The starting design is a helical minibinder of 77 residues, modelled against a winged helix-turn-helix domain-containing protein from an unclassified Pseudomonas. Its third and fourth helices, with the loop between them, rest on a surface formed by target strands and a neighbouring helix.

Target sequence: MPKLQTWTLNKPQRLLSNNLTTISLTRMECLVLELLTSSEERVVSNESIFIKLNKHPDSYKGLPMCLSRLQAKFKKLTKGDNLLRSVRNRGYCLTQAINPE

Starting binder sequence: NKVLRLFYSKFLSEKFKDVRKKIKKIAKEMGLSEKEFYKKMQEFVEIMGYEEEDVERSGQILLKNFFNFLENEAANQ

The binder's Tyr50 and Asn65 hydrogen-bond to the backbone of the target strand carrying Thr22 and Ser24, while its Ile61 lies against target Leu15 and Ser24. On one flank, binder Glu53 forms a salt bridge with target Arg14. On the other, binder Met48, Phe69 and Asn72 meet the target segment from Lys73 to Lys79. All structures and binding effects described here are computed, and none has been measured.

## M48E and N65R

The mutations M48E and N65R give a large predicted loss. In the starting design, Met48 nestles against target Lys73, Lys76 and Leu77, and Asn65 bonds to the backbone of target Thr22 and Ser24. The variant cannot be placed reliably, perhaps because charged side chains suit neither role. The starting design remains the parent sequence, to which further mutations are applied.

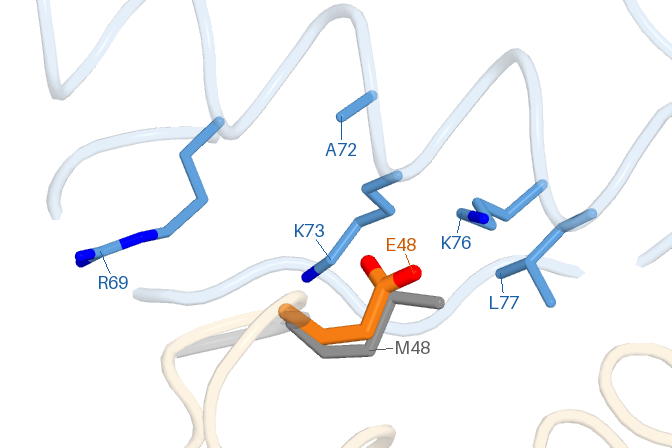
M48E overlaid on the earlier pose near target Arg69, Ala72, Lys73, Lys76 and Leu77, with the old side chain gray, the new one orange and target residues blue. Each close-up shows one of several predicted models, with close polar atoms joined by dashes; the text counts only contacts that most of the models share.

## K64L and N68K

K64L with N68K, both in helix 4, is predicted to be beneficial. Asn68 only grazes the target, whereas Lys68 rests on target Leu77, plausibly through the hydrocarbon part of its longer side chain. Position 64 makes no lasting contact in either form, although its contribution cannot be excluded. Both mutations are carried forward.

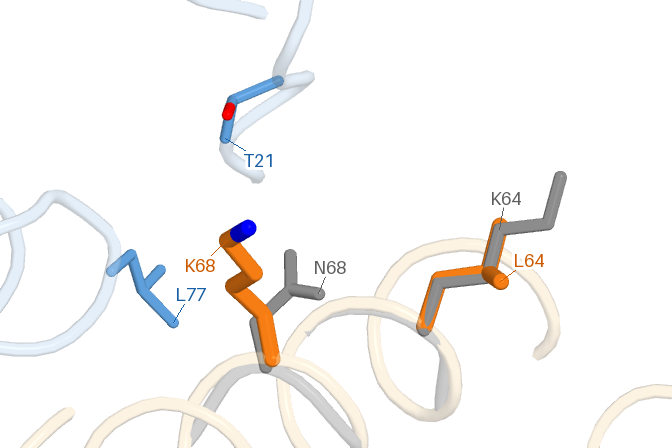
N68K and K64L, with target Thr21 and Leu77.

## I61T and E73K

Combining I61T and E73K in helix 4 is expected to reduce affinity sharply. The smaller, more polar Thr61 touches target Thr22 and Ser24 but loses isoleucine's hydrophobic contact with target Leu15. At binder position 73, a glutamate that skims target Lys76 gives way to a like charge. Poorer packing and repulsion may both contribute.

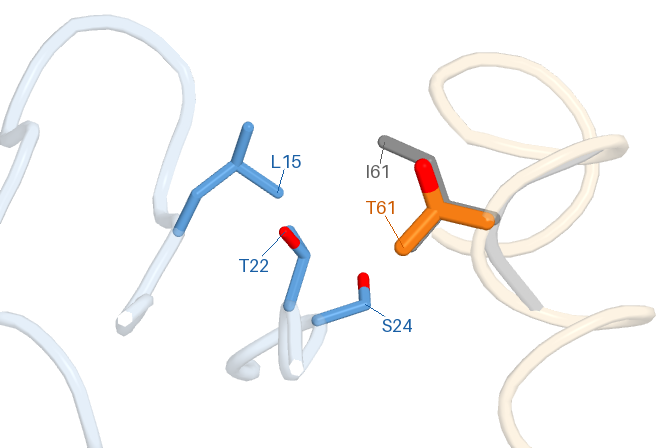
I61T, with target Leu15, Thr22 and Ser24.

## E29K and S58N

The variant carrying E29K and S58N is predicted to bind better. In helix 4, Ser58 scarcely reaches target Ser24, while the longer Asn58 forms a hydrogen bond with it. This is a plausible source of the gain, since position 29 in helix 2 has no stable contact before or after. Both mutations join the parent sequence.

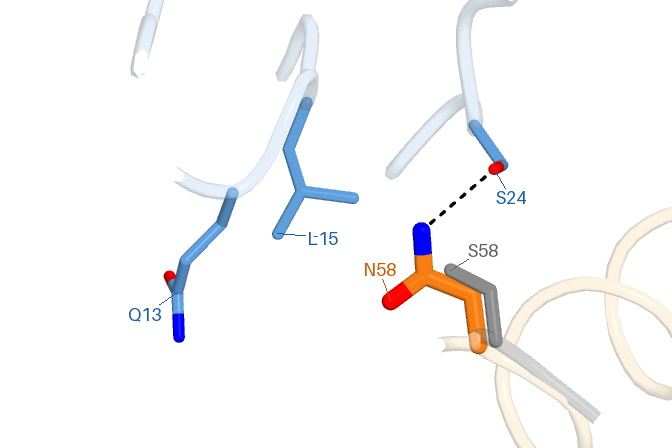
S58N, with target Gln13, Leu15 and Ser24.

## N58Q and I61A

N58Q and I61A together are predicted to be strongly deleterious. Gln58 keeps the bond to target Ser24 and adds one to the backbone of target Leu25, and binder Asp54 gains a salt bridge with target Arg14. Ala61, however, retains little of isoleucine's packing against target Leu15, Thr22 and Ser24, and binder Tyr50 and Asn72 also give up contacts. The added polar interactions apparently cannot make up for these losses.

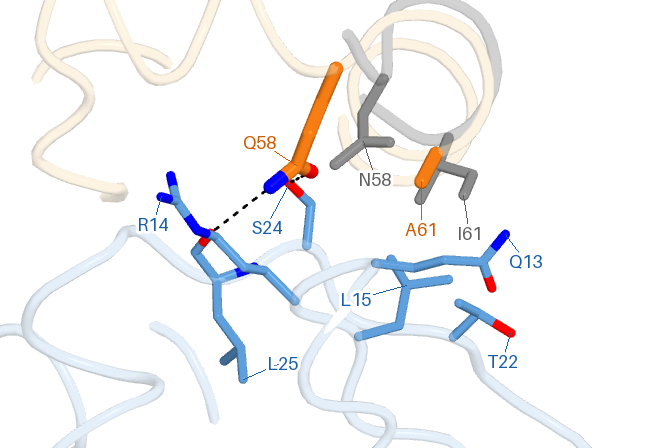
N58Q and I61A, with target Gln13, Arg14, Leu15, Thr22, Ser24 and Leu25.

## F37L and L62I

F37L with L62I is predicted to boost binding. In helix 4, Ile62 settles against target Ser24, which leucine only brushes, so branching nearer the backbone may fit this spot better. Position 37 in helix 3 has no persistent target contact, and any effect there is presumably indirect. Both mutations are retained.

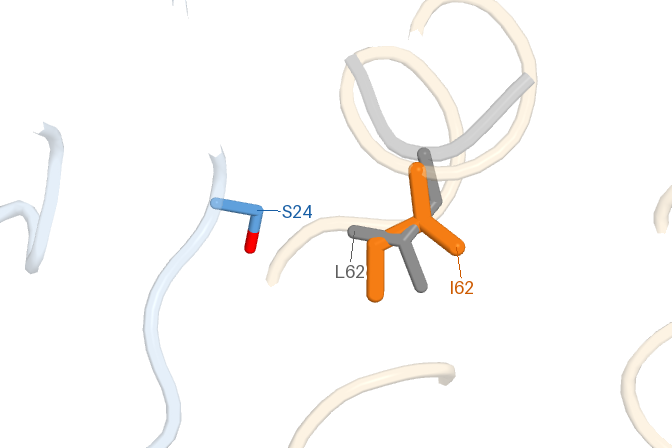
L62I, with target Ser24.

## E53D and N72E

The helix 4 mutations E53D and N72E produce a predicted loss. The shorter Asp53 preserves the salt bridge with target Arg14. Glu72 still touches target Lys79 but, lacking an amide donor, loses the hydrogen bond to the backbone of target Lys76. Binder Tyr50 also disengages from target Lys73, so the cost may be spread over several sites.

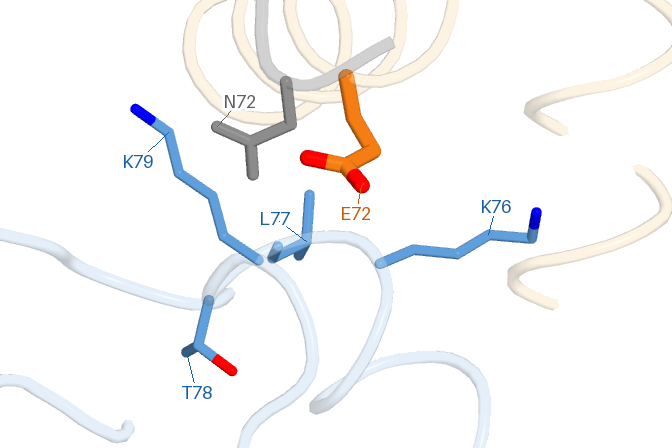
N72E, with target Lys76, Leu77, Thr78 and Lys79.

## I47Q and Y50N

With I47Q and Y50N, the binder is predicted to bind worse. Gln47 in helix 3 maintains the contact with target Lys76. In the loop, Tyr50 packs against and hydrogen-bonds to both target Ser24 and Lys73, a span that seems too long for Asn50, which hardly reaches the target. The bond from binder Asn58 to target Ser24 also disappears.

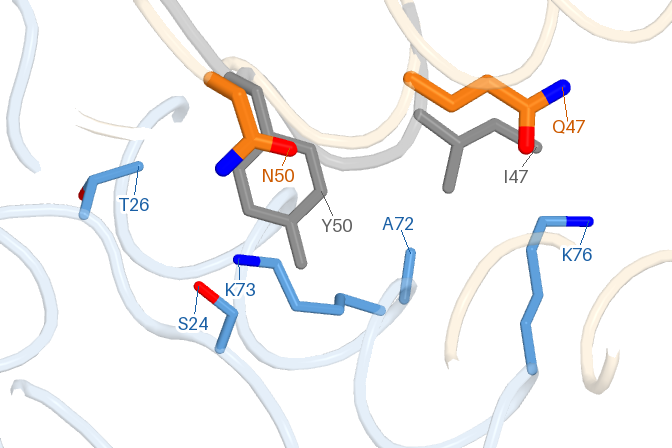
Y50N and I47Q, with target Ser24, Thr26, Ala72, Lys73 and Lys76.

## N58A and F69V

Pairing N58A with F69V is predicted to diminish binding. Alanine cannot reproduce the hydrogen bonds from Asn58 to target Ser24 and the backbone of target Gln13. Val69 keeps phenylalanine's contact with target Lys76 and adds target Leu77. The missing bonds are thus the likelier cause, even though binder Arg57 finds new backbone partners.

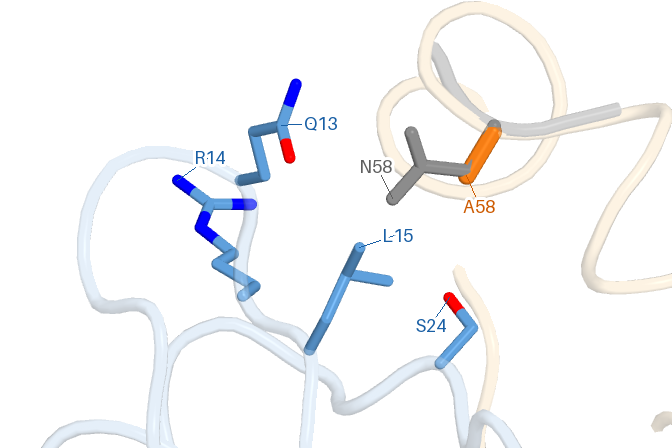
N58A, with target Gln13, Arg14, Leu15 and Ser24.

## I47K and E53A

I47K and E53A are expected to reduce affinity greatly. No reliable binding mode emerges, so any explanation rests on the parent sequence's contacts. Ala53 cannot form the salt bridge with target Arg14, and Lys47 brings a positive charge to where isoleucine leans on target Lys76.

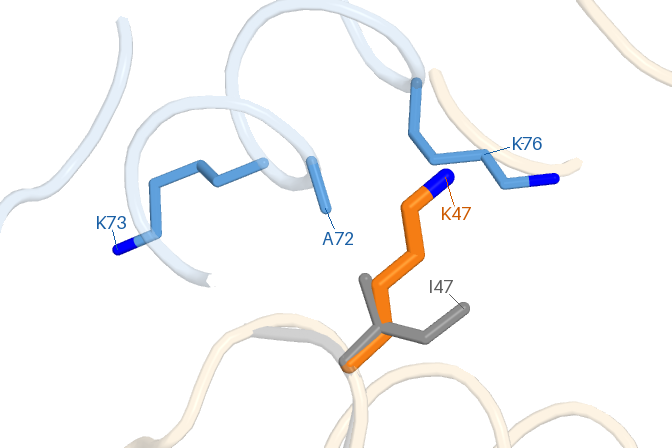
I47K overlaid on the earlier pose, with target Ala72, Lys73 and Lys76.

## Y50K and N65Y

For Y50K with N65Y, the predicted loss is large, and the binder's placement becomes uncertain. Both original residues hydrogen-bond to the target backbone at Ser24. A flexible lysine and a bulky tyrosine probably cannot reproduce the geometry that this strand requires.

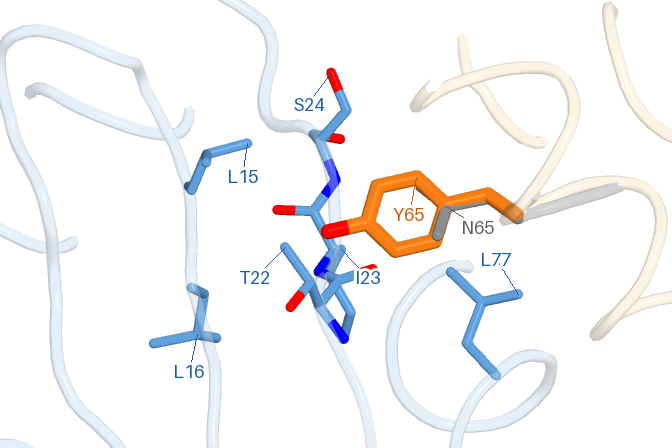
N65Y overlaid on the earlier pose, with target Leu15, Leu16, Thr22, Ile23, Ser24 and Leu77.

## K29E and N58H

The reversion K29E, together with N58H, is predicted to be neutral. Like asparagine, His58 bonds to target Gln13 and Ser24, and its ring adds packing against target Arg14, Leu15 and Ser24. Hydrogen bonds lost by binder Tyr50 and Arg57 may offset that addition. Position 29 still has no steady partner, and the parent sequence is unchanged.

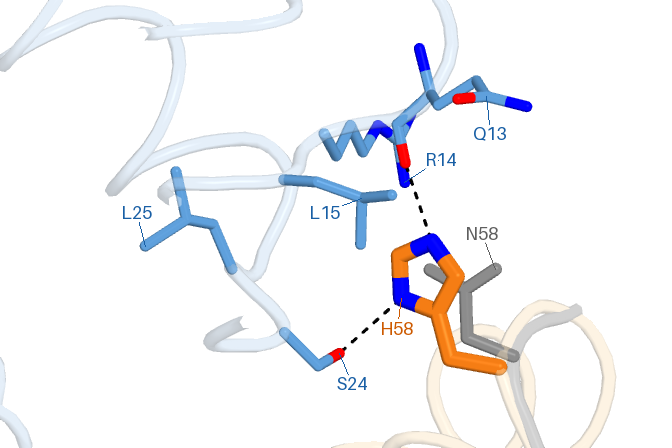
N58H, with target Gln13, Arg14, Leu15, Ser24 and Leu25.

## E53W and I61Q

The variant with E53W and I61Q is predicted to bind far worse, and it adopts no dependable pose. Tryptophan removes the charge that pairs with target Arg14, while glutamine puts a polar amide where isoleucine covers target Leu15. Either change could account for the result.

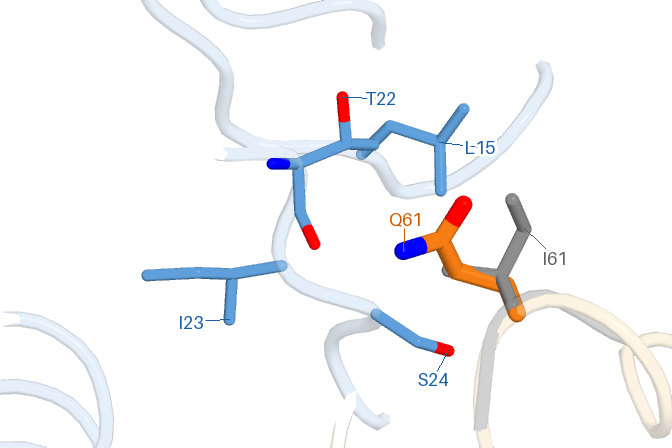
I61Q overlaid on the earlier pose, with target Leu15, Thr22, Ile23 and Ser24.

## I47L and G49R

I47L combined with G49R is predicted to be deleterious. Leu47 lies against target Lys76, as isoleucine does. In the loop, Gly49 has only glancing contacts, whereas Arg49 presses a positive charge against target Arg69. Repulsion or an altered loop shape may explain why neighbouring Tyr50 loses its hold on target Lys73.

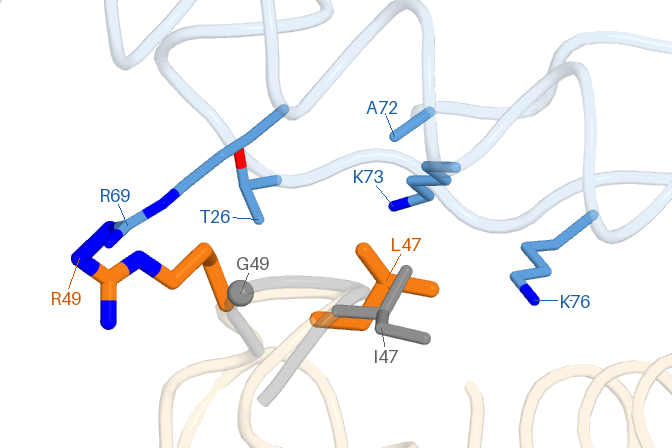
I47L and G49R, with target Thr26, Arg69, Ala72, Lys73 and Lys76.

## D54E and N65Y

D54E and N65Y are predicted to diminish binding severely, leaving no well-defined complex. In the parent sequence, Asp54 sits against target Thr26 and Asn65 bonds to the target strand. Tyr65 has now given the same result with different partner mutations, which suggests that its ring fits poorly here, although Glu54 may also contribute.

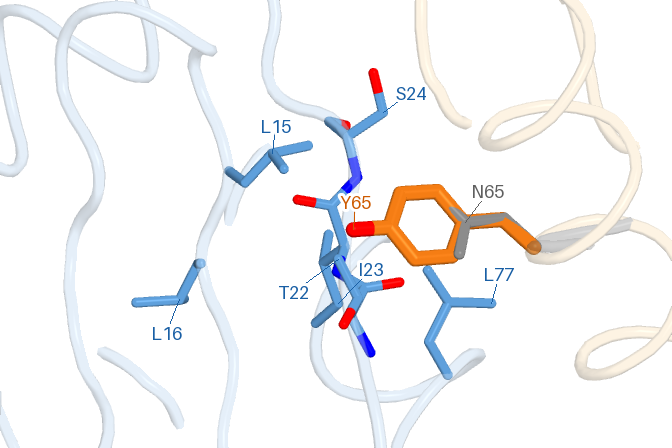
N65Y superimposed on the earlier pose, with target Leu15, Leu16, Thr22, Ile23, Ser24 and Leu77.

## E46Y and K68R

E46Y with K68R is expected to leave affinity about the same. Position 46 in helix 3 only skims target Arg69 with either side chain. Arg68 rests on target Leu77 as lysine does, consistent with either long aliphatic stem serving there. Neither mutation is kept.

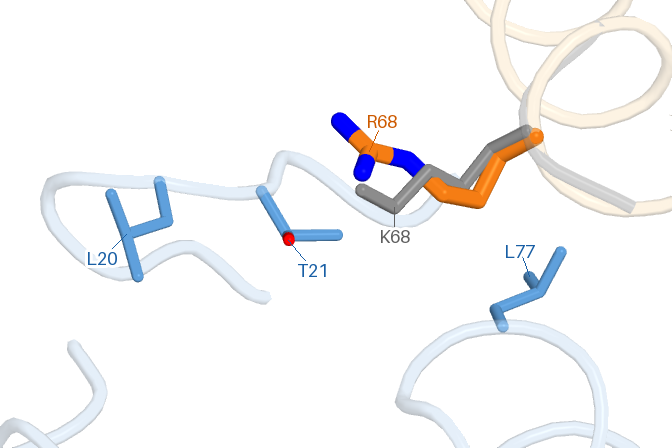
K68R, with target Leu20, Thr21 and Leu77.

## V45F and Q60D

V45F in helix 3 and Q60D in helix 4 are expected to enhance affinity. Neither position engages the target consistently, before or after. Elsewhere, the backbone of binder Met48 gains a hydrogen bond to target Lys73, while binder Asn58 loses its bond to target Ser24. The contacts do not explain the gain. Both mutations enter the parent sequence.

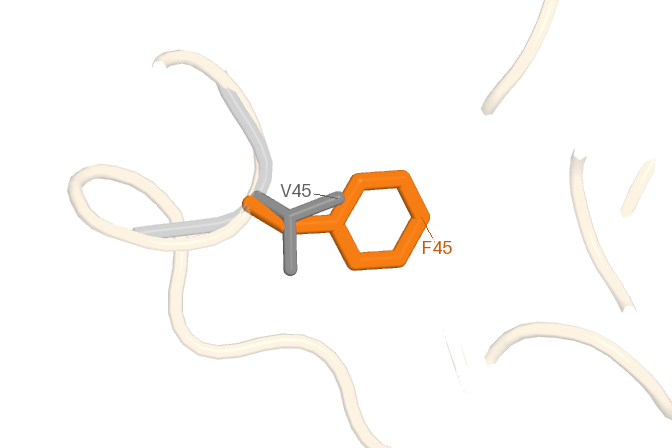
V45F, with no target residue near enough to be drawn.

## E53I and R57K

E53I and R57K bring a large predicted loss, and the variant has no trustworthy placement. Isoleucine cannot pair with the charge of target Arg14. Lysine keeps a positive charge near that residue and may not reproduce the bond from Arg57 to the backbone of target Pro12. Without Glu53, the like charges may be left uncompensated.

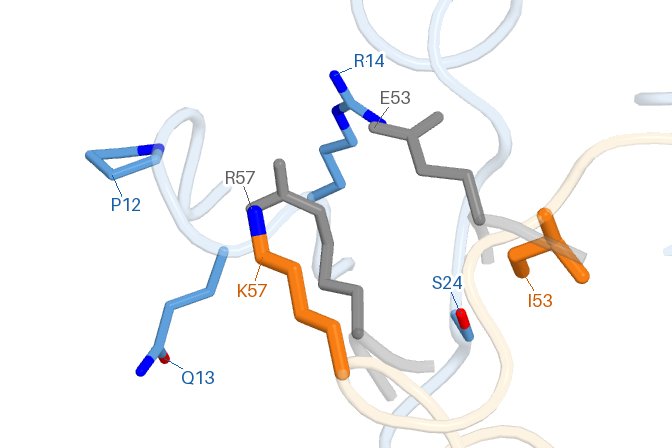
R57K and E53I overlaid on the earlier pose, with target Pro12, Gln13, Arg14 and Ser24.

## The resulting design and the target's preferences

The best design overall is the V45F and Q60D variant, which inherits E29K, F37L, S58N, L62I, K64L and N68K. It is predicted to bind far better than the starting design, and its interface is modelled with confidence.

Final binder sequence: NKVLRLFYSKFLSEKFKDVRKKIKKIAKKMGLSEKELYKKMQEFFEIMGYEEEDVERNGDIILLNFFKFLENEAANQ

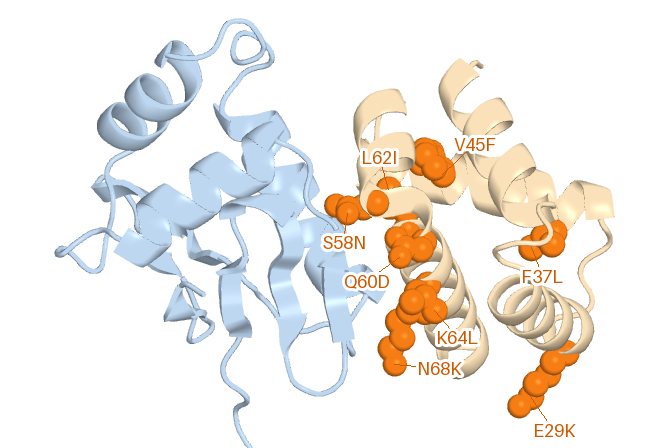
The whole final complex, with the target pale blue, the binder pale orange and side chains that differ from the start as orange spheres.

Because the mutations come in pairs, preferences at single positions are inferences. The predictions most consistently favor three features of binder helix 4: glutamate at 53 to pair with target Arg14, a hydrophobic isoleucine at 61 to cover target Leu15, and a compact asparagine at 65 to bond with the backbone of target Thr22 and Ser24. They also favor tyrosine at 50, bridging target Ser24 and Lys73, nonpolar side chains at 47 and 48 against the target helix, and an amide at 72 for the backbone near target Lys76.

Around this core, the favored binder residues are a hydrogen-bonding asparagine or histidine at 58, isoleucine at 62 against target Ser24, and lysine or arginine at 68 over target Leu77. The predictions argue against removing the acid at 53, making 61 small or polar, enlarging 65, or placing new positive charge beside target Arg69 and Lys76.